# Nanobody swaps against a bacterial ribbon-helix-helix protein

The target is a ribbon-helix-helix domain-containing protein from bacteria.

Target sequence: MALGGGGGDLAGSRLRKHSITIAGHRTSLSLEDAFWHRLQAIAAGRGQSVGALIEAIDSARAERGEPAGNLSSAVRVFVLEQSVPGP

Starting nanobody, numbered sequentially along the chain: EVQLAESGGGLVEPGGSLRLSCAASGRTSSILAMGWGRQAPGKQRELVATIFGDGGTYYVDSVKGRFTISRDNAKNTVYLQMNSLKPEDTAVYYCNAVSLSDGKPLGSSWGQGTQVTVSS

Folding the sequences together gives this model.
Amino acid sequence: MALGGGGGDLAGSRLRKHSITIAGHRTSLSLEDAFWHRLQAIAAGRGQSVGALIEAIDSARAERGEPAGNLSSAVRVFVLEQSVPGP
Amino acid sequence: EVQLAESGGGLVEPGGSLRLSCAASGRTSSILAMGWGRQAPGKQRELVATIFGDGGTYYVDSVKGRFTISRDNAKNTVYLQMNSLKPEDTAVYYCNAVSLSDGKPLGSSWGQGTQVTVSS
């Protein structure tokens, strides 16, 4: 996309596939390197693994009754919400 | 650095529509996502809608089916079409861009905001 060159022009914008285990199930998650690195930092600051954090994000979606699906979008939104001003 | 300019806010009756625009300038090649947040008086700012580099979108539950985010890549501009507006949509709407910053952490830029008021 022109708003970021479609993700291929900058090192931080590169999509990478990450294998993770959620509820005993292996799955894959594609994120831009910049989002993945931010997720790692958030997990480290909470004293938990990235896998545990992603599982918590996925569980919170399920508890709200949201359809199963696009976990990458849910993780991206989680990362963005950590950067919203306030509280 | 990324600069954001919002427009399109105003006063509208319940059930009405508005279209917000946000033009990005500066280091626009570093933008990974653009979208909108809103802040009602006495409340925390919340994300409303986001469009990502791969075309994926996010909407907060309270606006799903009523708001649509879209982009014009040639103009580095995103739009928020707001239909079926309700009084609870009243807020200052802020454009947001998420970008790579020097030294690689994600950065977040916010516009000055545009007021949307929904009342009879």

Every structure and binding effect here is a computer prediction, not a measurement.

## G56D

Is the G56D mutant predicted to bind better, worse or the same?

Result: Better. G56, in the binder's CDR2, has no steady target contact, whereas aspartate hydrogen-bonds to S73 on a target helix. A short carboxylate is a good partner for a serine hydroxyl, which probably explains the gain. This mutant becomes the working design.

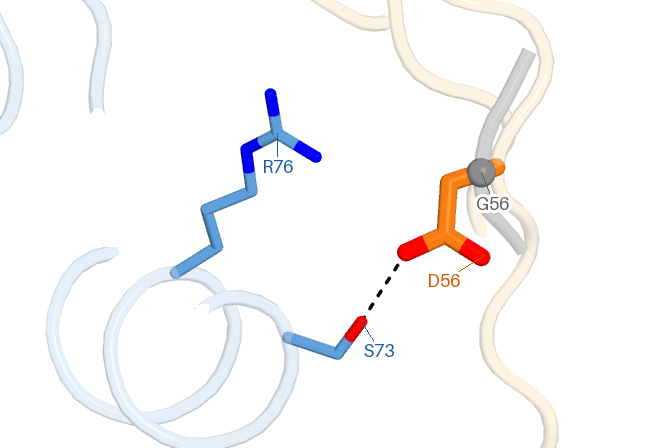
G56D beside target S73 and R76, with the old side chain gray, the new one orange and target residues blue. Throughout, dashed lines are the polar contacts of just the one model drawn; only those that persist from model to model count as bonds in the text.

## L100R and P105Y

Are these CDR3 swaps expected to raise affinity?

Result: No; little change is expected. L100 rests against target L10 and G12, while arginine only grazes G12 and A34. Y105, like the proline, hardly reaches the target. Binder K104 gains contact with target H37, perhaps offsetting the lost packing. Neither swap is kept.

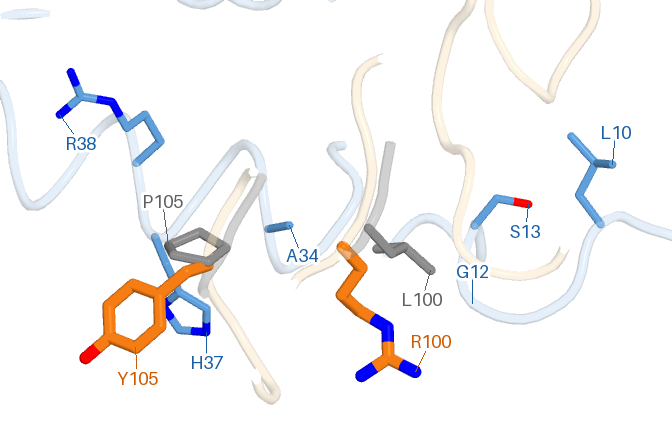
L100R and P105Y near target L10, G12, A34 and H37.

## D54E, D56N and L106F

How do these swaps alter the modelled interaction?

Result: It is diminished. E54 keeps the salt bridge to target R76, but neutral N56 loses the hydrogen bond to target S73. In CDR3, F106 retains target A34 and F35 while trading R38 for V79. Either change could outweigh the binder's new contacts with target M1. The working design stands.

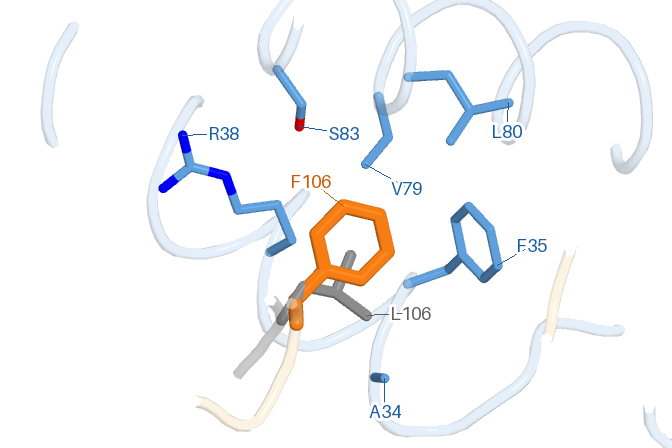
L106F among target A34, F35, R38 and V79.

## F52M and D56Y

How would this CDR2 pair change predicted engagement with the target?

Result: It weakens engagement. M52 still meets target R76 and L80, but Y56 leans against target S73 without hydrogen-bonding. The binder shifts, losing D54's salt bridge to target R76 and L47's contact with target V84. A bulky ring may fit poorly where aspartate sat, though the methionine could contribute. Both swaps are dropped.

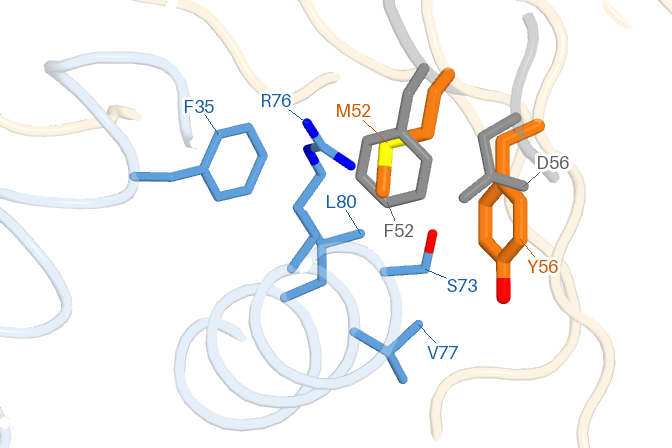
F52M and D56Y beside target S73, R76 and L80.

## D54G and Y58M

What are these CDR2 swaps likely to do to binding?

Result: They are predicted to diminish it greatly. They remove D54's salt bridge to target R76 and the Y58 ring that lies against target V77. The mutant cannot be placed reliably on the target, so its contacts are unknown and the two effects cannot be separated. It is set aside.

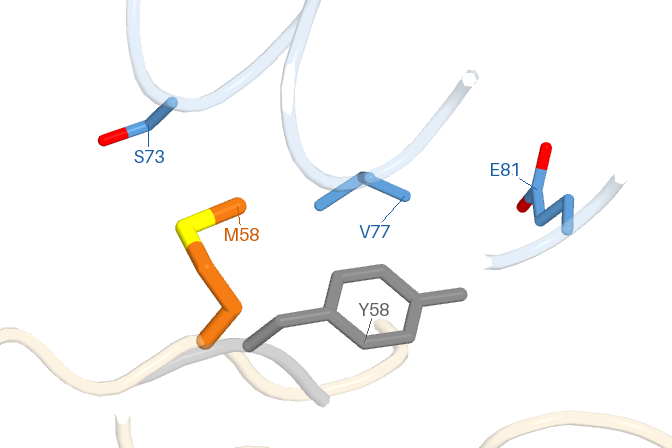
Y58M near target S73, V77 and E81.

## L100V and K104G

Does this CDR3 pair come out better, worse or tied in the prediction?

Result: Better. V100 sits against target G12 and S13 rather than L10 and G12. K104 has no steady contact, while glycine brushes target A11, G12 and A34. Binder L32 also gains target E32, and F52 gains V77. Smaller residues may let CDR3 settle closer to the target's loop. Both swaps join the working design.

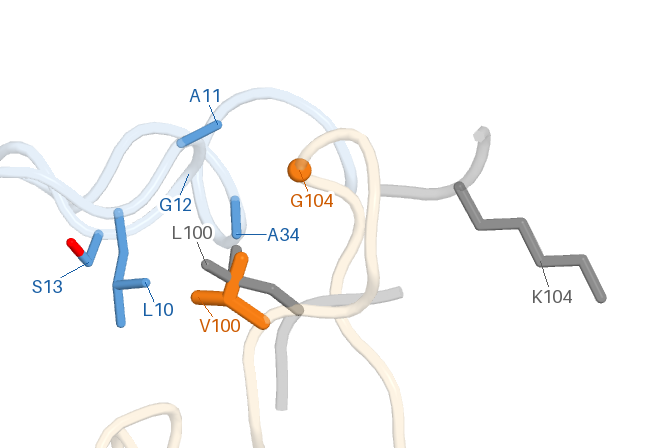
L100V and K104G beside target L10, A11, G12, S13 and A34.

## G53S, D102G and G107E

Is an increase in affinity expected from these swaps?

Result: No; about the same affinity is expected. S53, in CDR2, only skims the target around L3 and G4, much as glycine does. CDR3 positions 102 and 107 have no steady contact before or after, which may be why changing their charge matters little. Binder N76 picks up target A2, but the working design is unchanged.

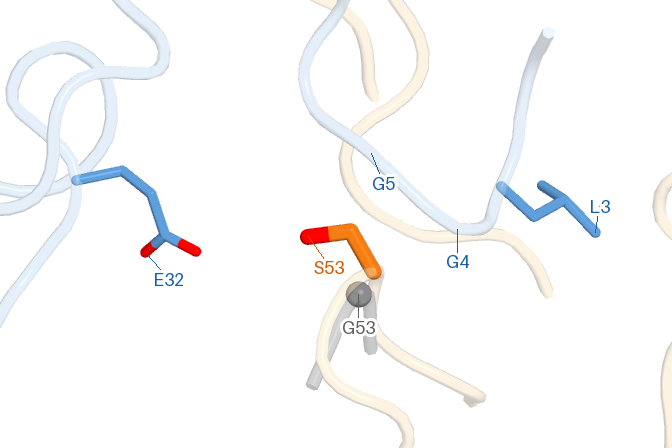
G53S near target L3, G4, G5 and E32.

## D54G, S101G and S108I

What happens to the computed interaction with these swaps?

Result: It is enhanced. G54 gives up the salt bridge to target R76, and CDR3 position 101 stays out of contact. I108 reaches target S83, which the shorter serine does not steadily touch. Binder L106 gains a backbone hydrogen bond to target R38, V98 gains F35, and V100 trades S13 for L10, while T50 loses L80.

A better-seated CDR3 may be responsible, though no swap is tested alone. The salt bridge is dispensable here, which points to Y58M as the likelier problem in the earlier D54G mutant. All three swaps enter the working design.

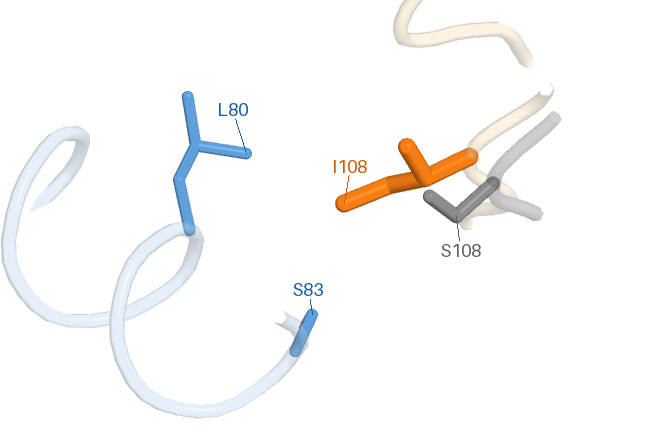
S108I beside target L80 and S83.

## F52I, G53E and Y58L

How would these CDR2 swaps affect modelled engagement?

Result: They weaken it sharply. In the working design, F52 covers target R76, V77 and L80, Y58 adjoins V77, and G53 has no steady contact. The mutant has no dependable placement. Branched aliphatic side chains may be poor substitutes for flat rings on this helix, although the added charge could also matter. None is kept.

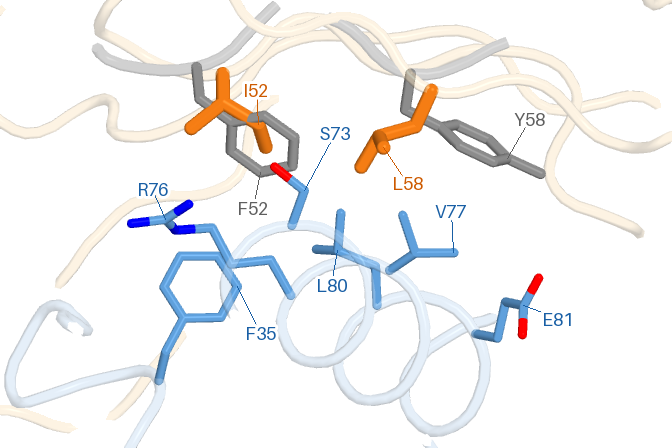
F52I and Y58L near target R76, V77, L80 and E81.

## A33K and G104I

What is the likely effect of this pair on binding?

Result: A large loss is predicted. A33, in CDR1, lies just within reach of target L3, and G104 skirts target A11, G12 and A34. Both become much larger, and the prediction finds no convincing arrangement for the complex. Crowding is plausible but unconfirmed. The working design stays.

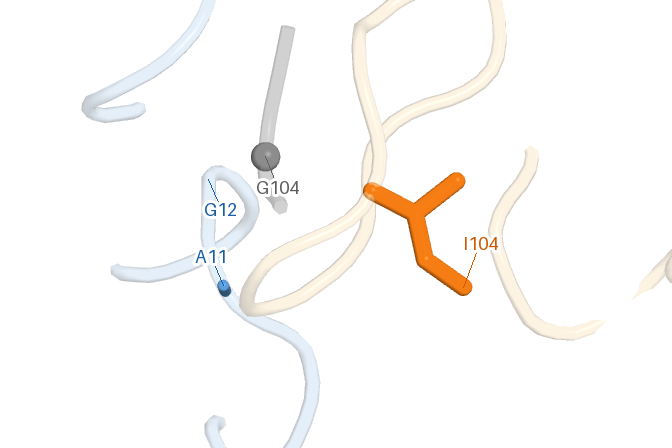
G104I laid onto the working design's pose, beside target A11 and G12.

## S30R and L106V

Is this mutant's predicted binding better, worse or tied?

Result: Far worse. R30, in CDR1, makes fuller contact with target L10 than serine does. V106 still meets target A34, F35 and R38, but its backbone hydrogen bond moves from R38 to A34, and binder F52 loses target V77. These modest changes do not clearly explain so large a drop. Neither swap is kept.

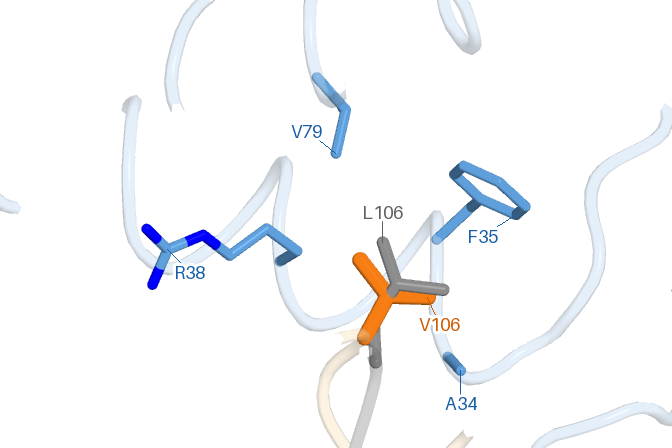
L106V among target A34, F35, R38 and V79.

## T28P, S30L and L32S

Should these CDR1 swaps be expected to increase affinity?

Result: No; a large decrease is expected. Positions 28 and 30 have little or no contact either way. L32, however, nestles among target S13, E32 and F35, and serine keeps only faint contact. The binder shifts and, despite some new packing, loses the D56 bond to target S73 and contacts with target V77 and L80. Losing leucine's hydrophobic bulk is a plausible cause. The mutant is discarded.

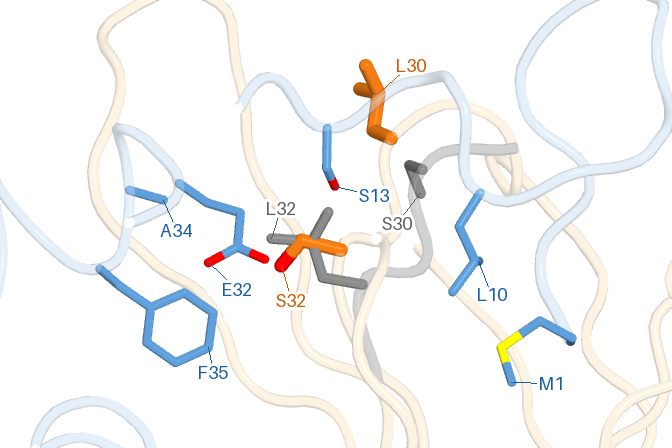
L32S and S30L near target L10, S13, E32 and F35.

## M34L, D56L and G101N

How do these swaps change the predicted interaction?

Result: It is greatly diminished. Binder L34, in CDR1, touches target L3 as methionine does, and N101 remains out of contact. L56 has no polar group for target S73 and merely grazes it and N70. That lost hydrogen bond is the clearest suspect, even though binder I31 gains a backbone bond to target G4. The working design holds.

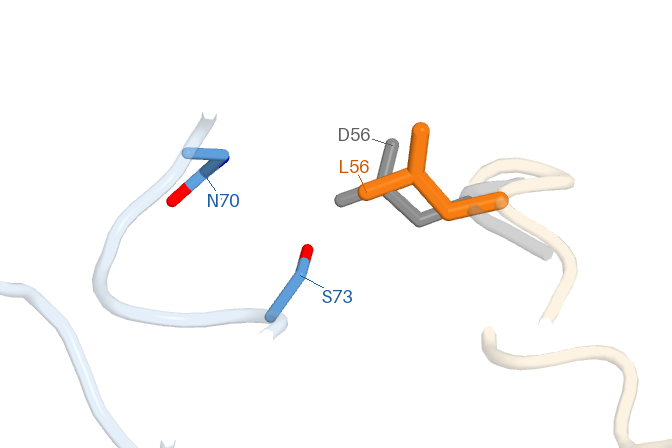
D56L beside target N70 and S73.

## S29L and L32F

What would this CDR1 pair do to computed engagement?

Result: It weakens engagement severely. L29 loses serine's light touch on target A2 and L10. Binder F32 retains target E32 and F35 but not S13. New contacts form with target M1 and A34, yet D56 loses its bond to S73, F52 loses V77 and V98 loses F35. The rigid ring may unsettle the neighbouring loops. Both swaps are dropped.

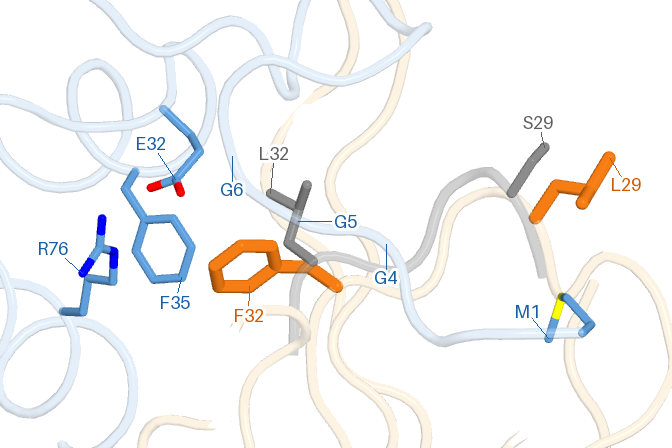
L32F and S29L near target M1, E32, F35 and R76.

## L32F, G103P and L106V

What are these swaps likely to do to binding?

Result: They are predicted to reduce it greatly. Both binder leucines that contact target F35 are replaced, and proline restricts the CDR3 backbone where G103 brushes target A11. No trustworthy complex emerges to show new contacts. L32F and L106V each appear in another much weaker mutant, which casts suspicion on both. Nothing is carried forward.

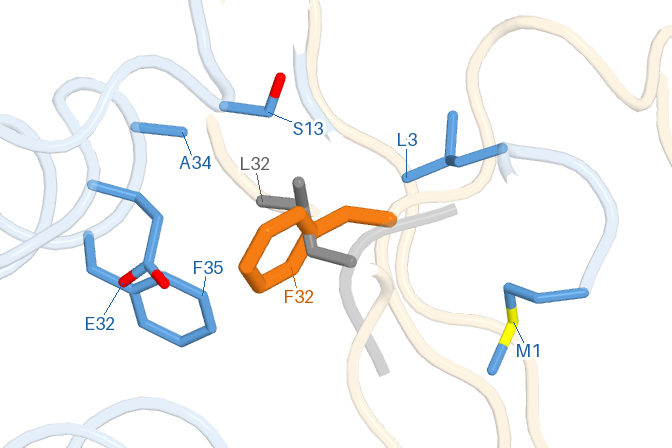
L32F near target S13, E32, A34 and F35.

## Y58W and L106Y

Are these larger aromatics predicted to be better, worse or a tie?

Result: Far worse. W58 still lies against target V77. Y106 keeps target R38 and reaches V79 and L80, but abandons A34, F35 and the backbone bond to R38. Binder D56 also loses its bond to target S73. The larger rings may not fit where the originals do. The working design remains.

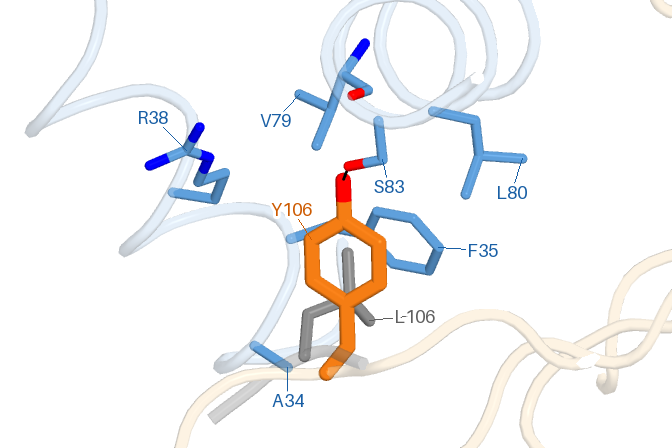
L106Y among target A34, F35, R38, V79 and L80.

## V100F, G103S and G104N

Is higher affinity expected from these CDR3 swaps?

Result: No; a decrease is expected. F100 keeps target G12 but trades L10 for S13, S103 loses glycine's light touch on A11, and N104 hydrogen-bonds to the G12 backbone. Binder T50 and F52 gain packing, but V98 loses target F35 and L106 loses its bond to R38. Added bulk may unseat CDR3 enough to outweigh the new bond. None is kept.

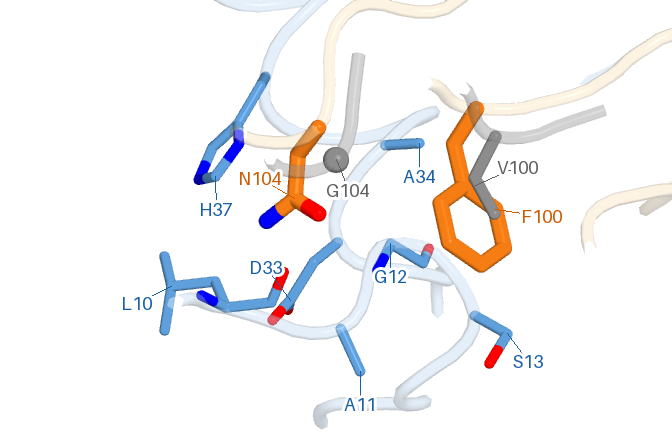
V100F and G104N beside target L10, A11, G12 and S13.

## S30G, A33L and D56N

How is the modelled interaction altered by these swaps?

Result: It is strongly diminished. G30 grazes target L10, as serine does. L33 extends to target F35 and R76, while binder F52 loses target L80 and gains S73. N56 again lacks the hydrogen bond to S73, and new contacts from V100 and I108 do not compensate. Displacement of F52 and the missing bond may both contribute. The swaps are dropped.

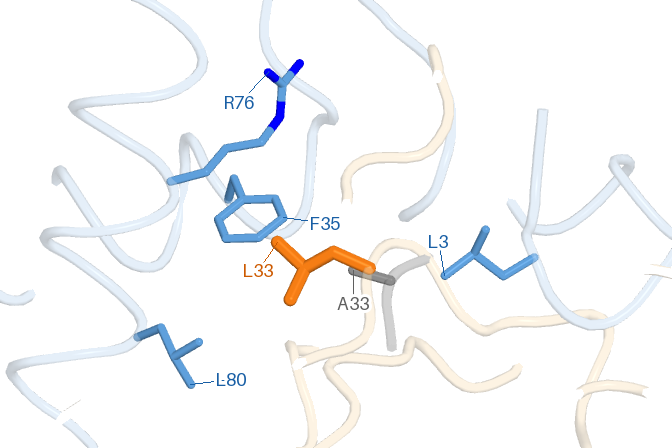
A33L near target L3, F35, R76 and L80.

## The best design

The best design carries D54G, G56D, L100V, S101G, K104G and S108I. It is predicted to bind far better than the starting nanobody, with moderate confidence in the modelled interface.

Final sequence: EVQLAESGGGLVEPGGSLRLSCAASGRTSSILAMGWGRQAPGKQRELVATIFGGGDTYYVDSVKGRFTISRDNAKNTVYLQMNSLKPEDTAVYYCNAVSVGDGGPLGISWGQGTQVTVSS

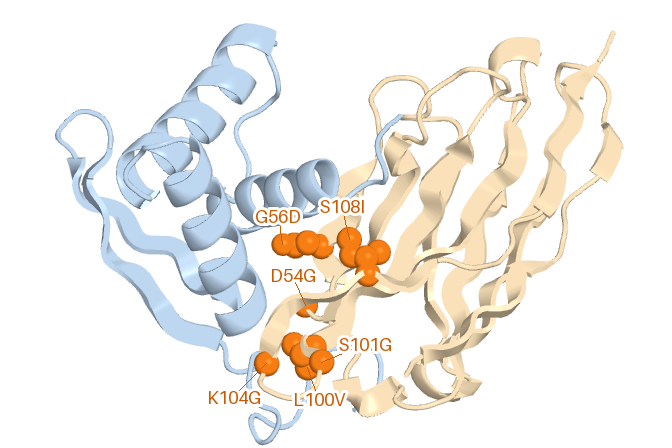
The whole final complex, with the target pale blue, the binder pale orange and side chains that differ from the start as orange spheres.

## What this target wants from a binder

Along the target helix bearing S73, R76, V77 and L80, the predictions favor aspartate at binder position 56, phenylalanine at 52 and tyrosine at 58. Only the aspartate's benefit is shown by a lone swap; the other preferences are inferred from combinations. A salt bridge from position 54 to target R76 is optional.

Around target F35, the predictions favor leucine at binder positions 32 and 106, supported by V98. Every mutant with a smaller or aromatic residue at either leucine fares worse. Beside the target's L10–G12 loop, they favor a compact CDR3 with valine at 100 and glycine at 104, while I108 adds contact with target S83.

Binder L47, R45, Q44 and W110 provide framework contacts from target L80 to P87, and I31, M34, R71 and N73 meet target L3, but their individual importance is untested.

The predictions argue against replacing D56, either CDR2 ring or the two leucines beside target F35, and against adding bulk at binder positions 33 and 104. Extra contacts tend not to help when they come at the expense of the hydrogen bonds to target S73 and R38.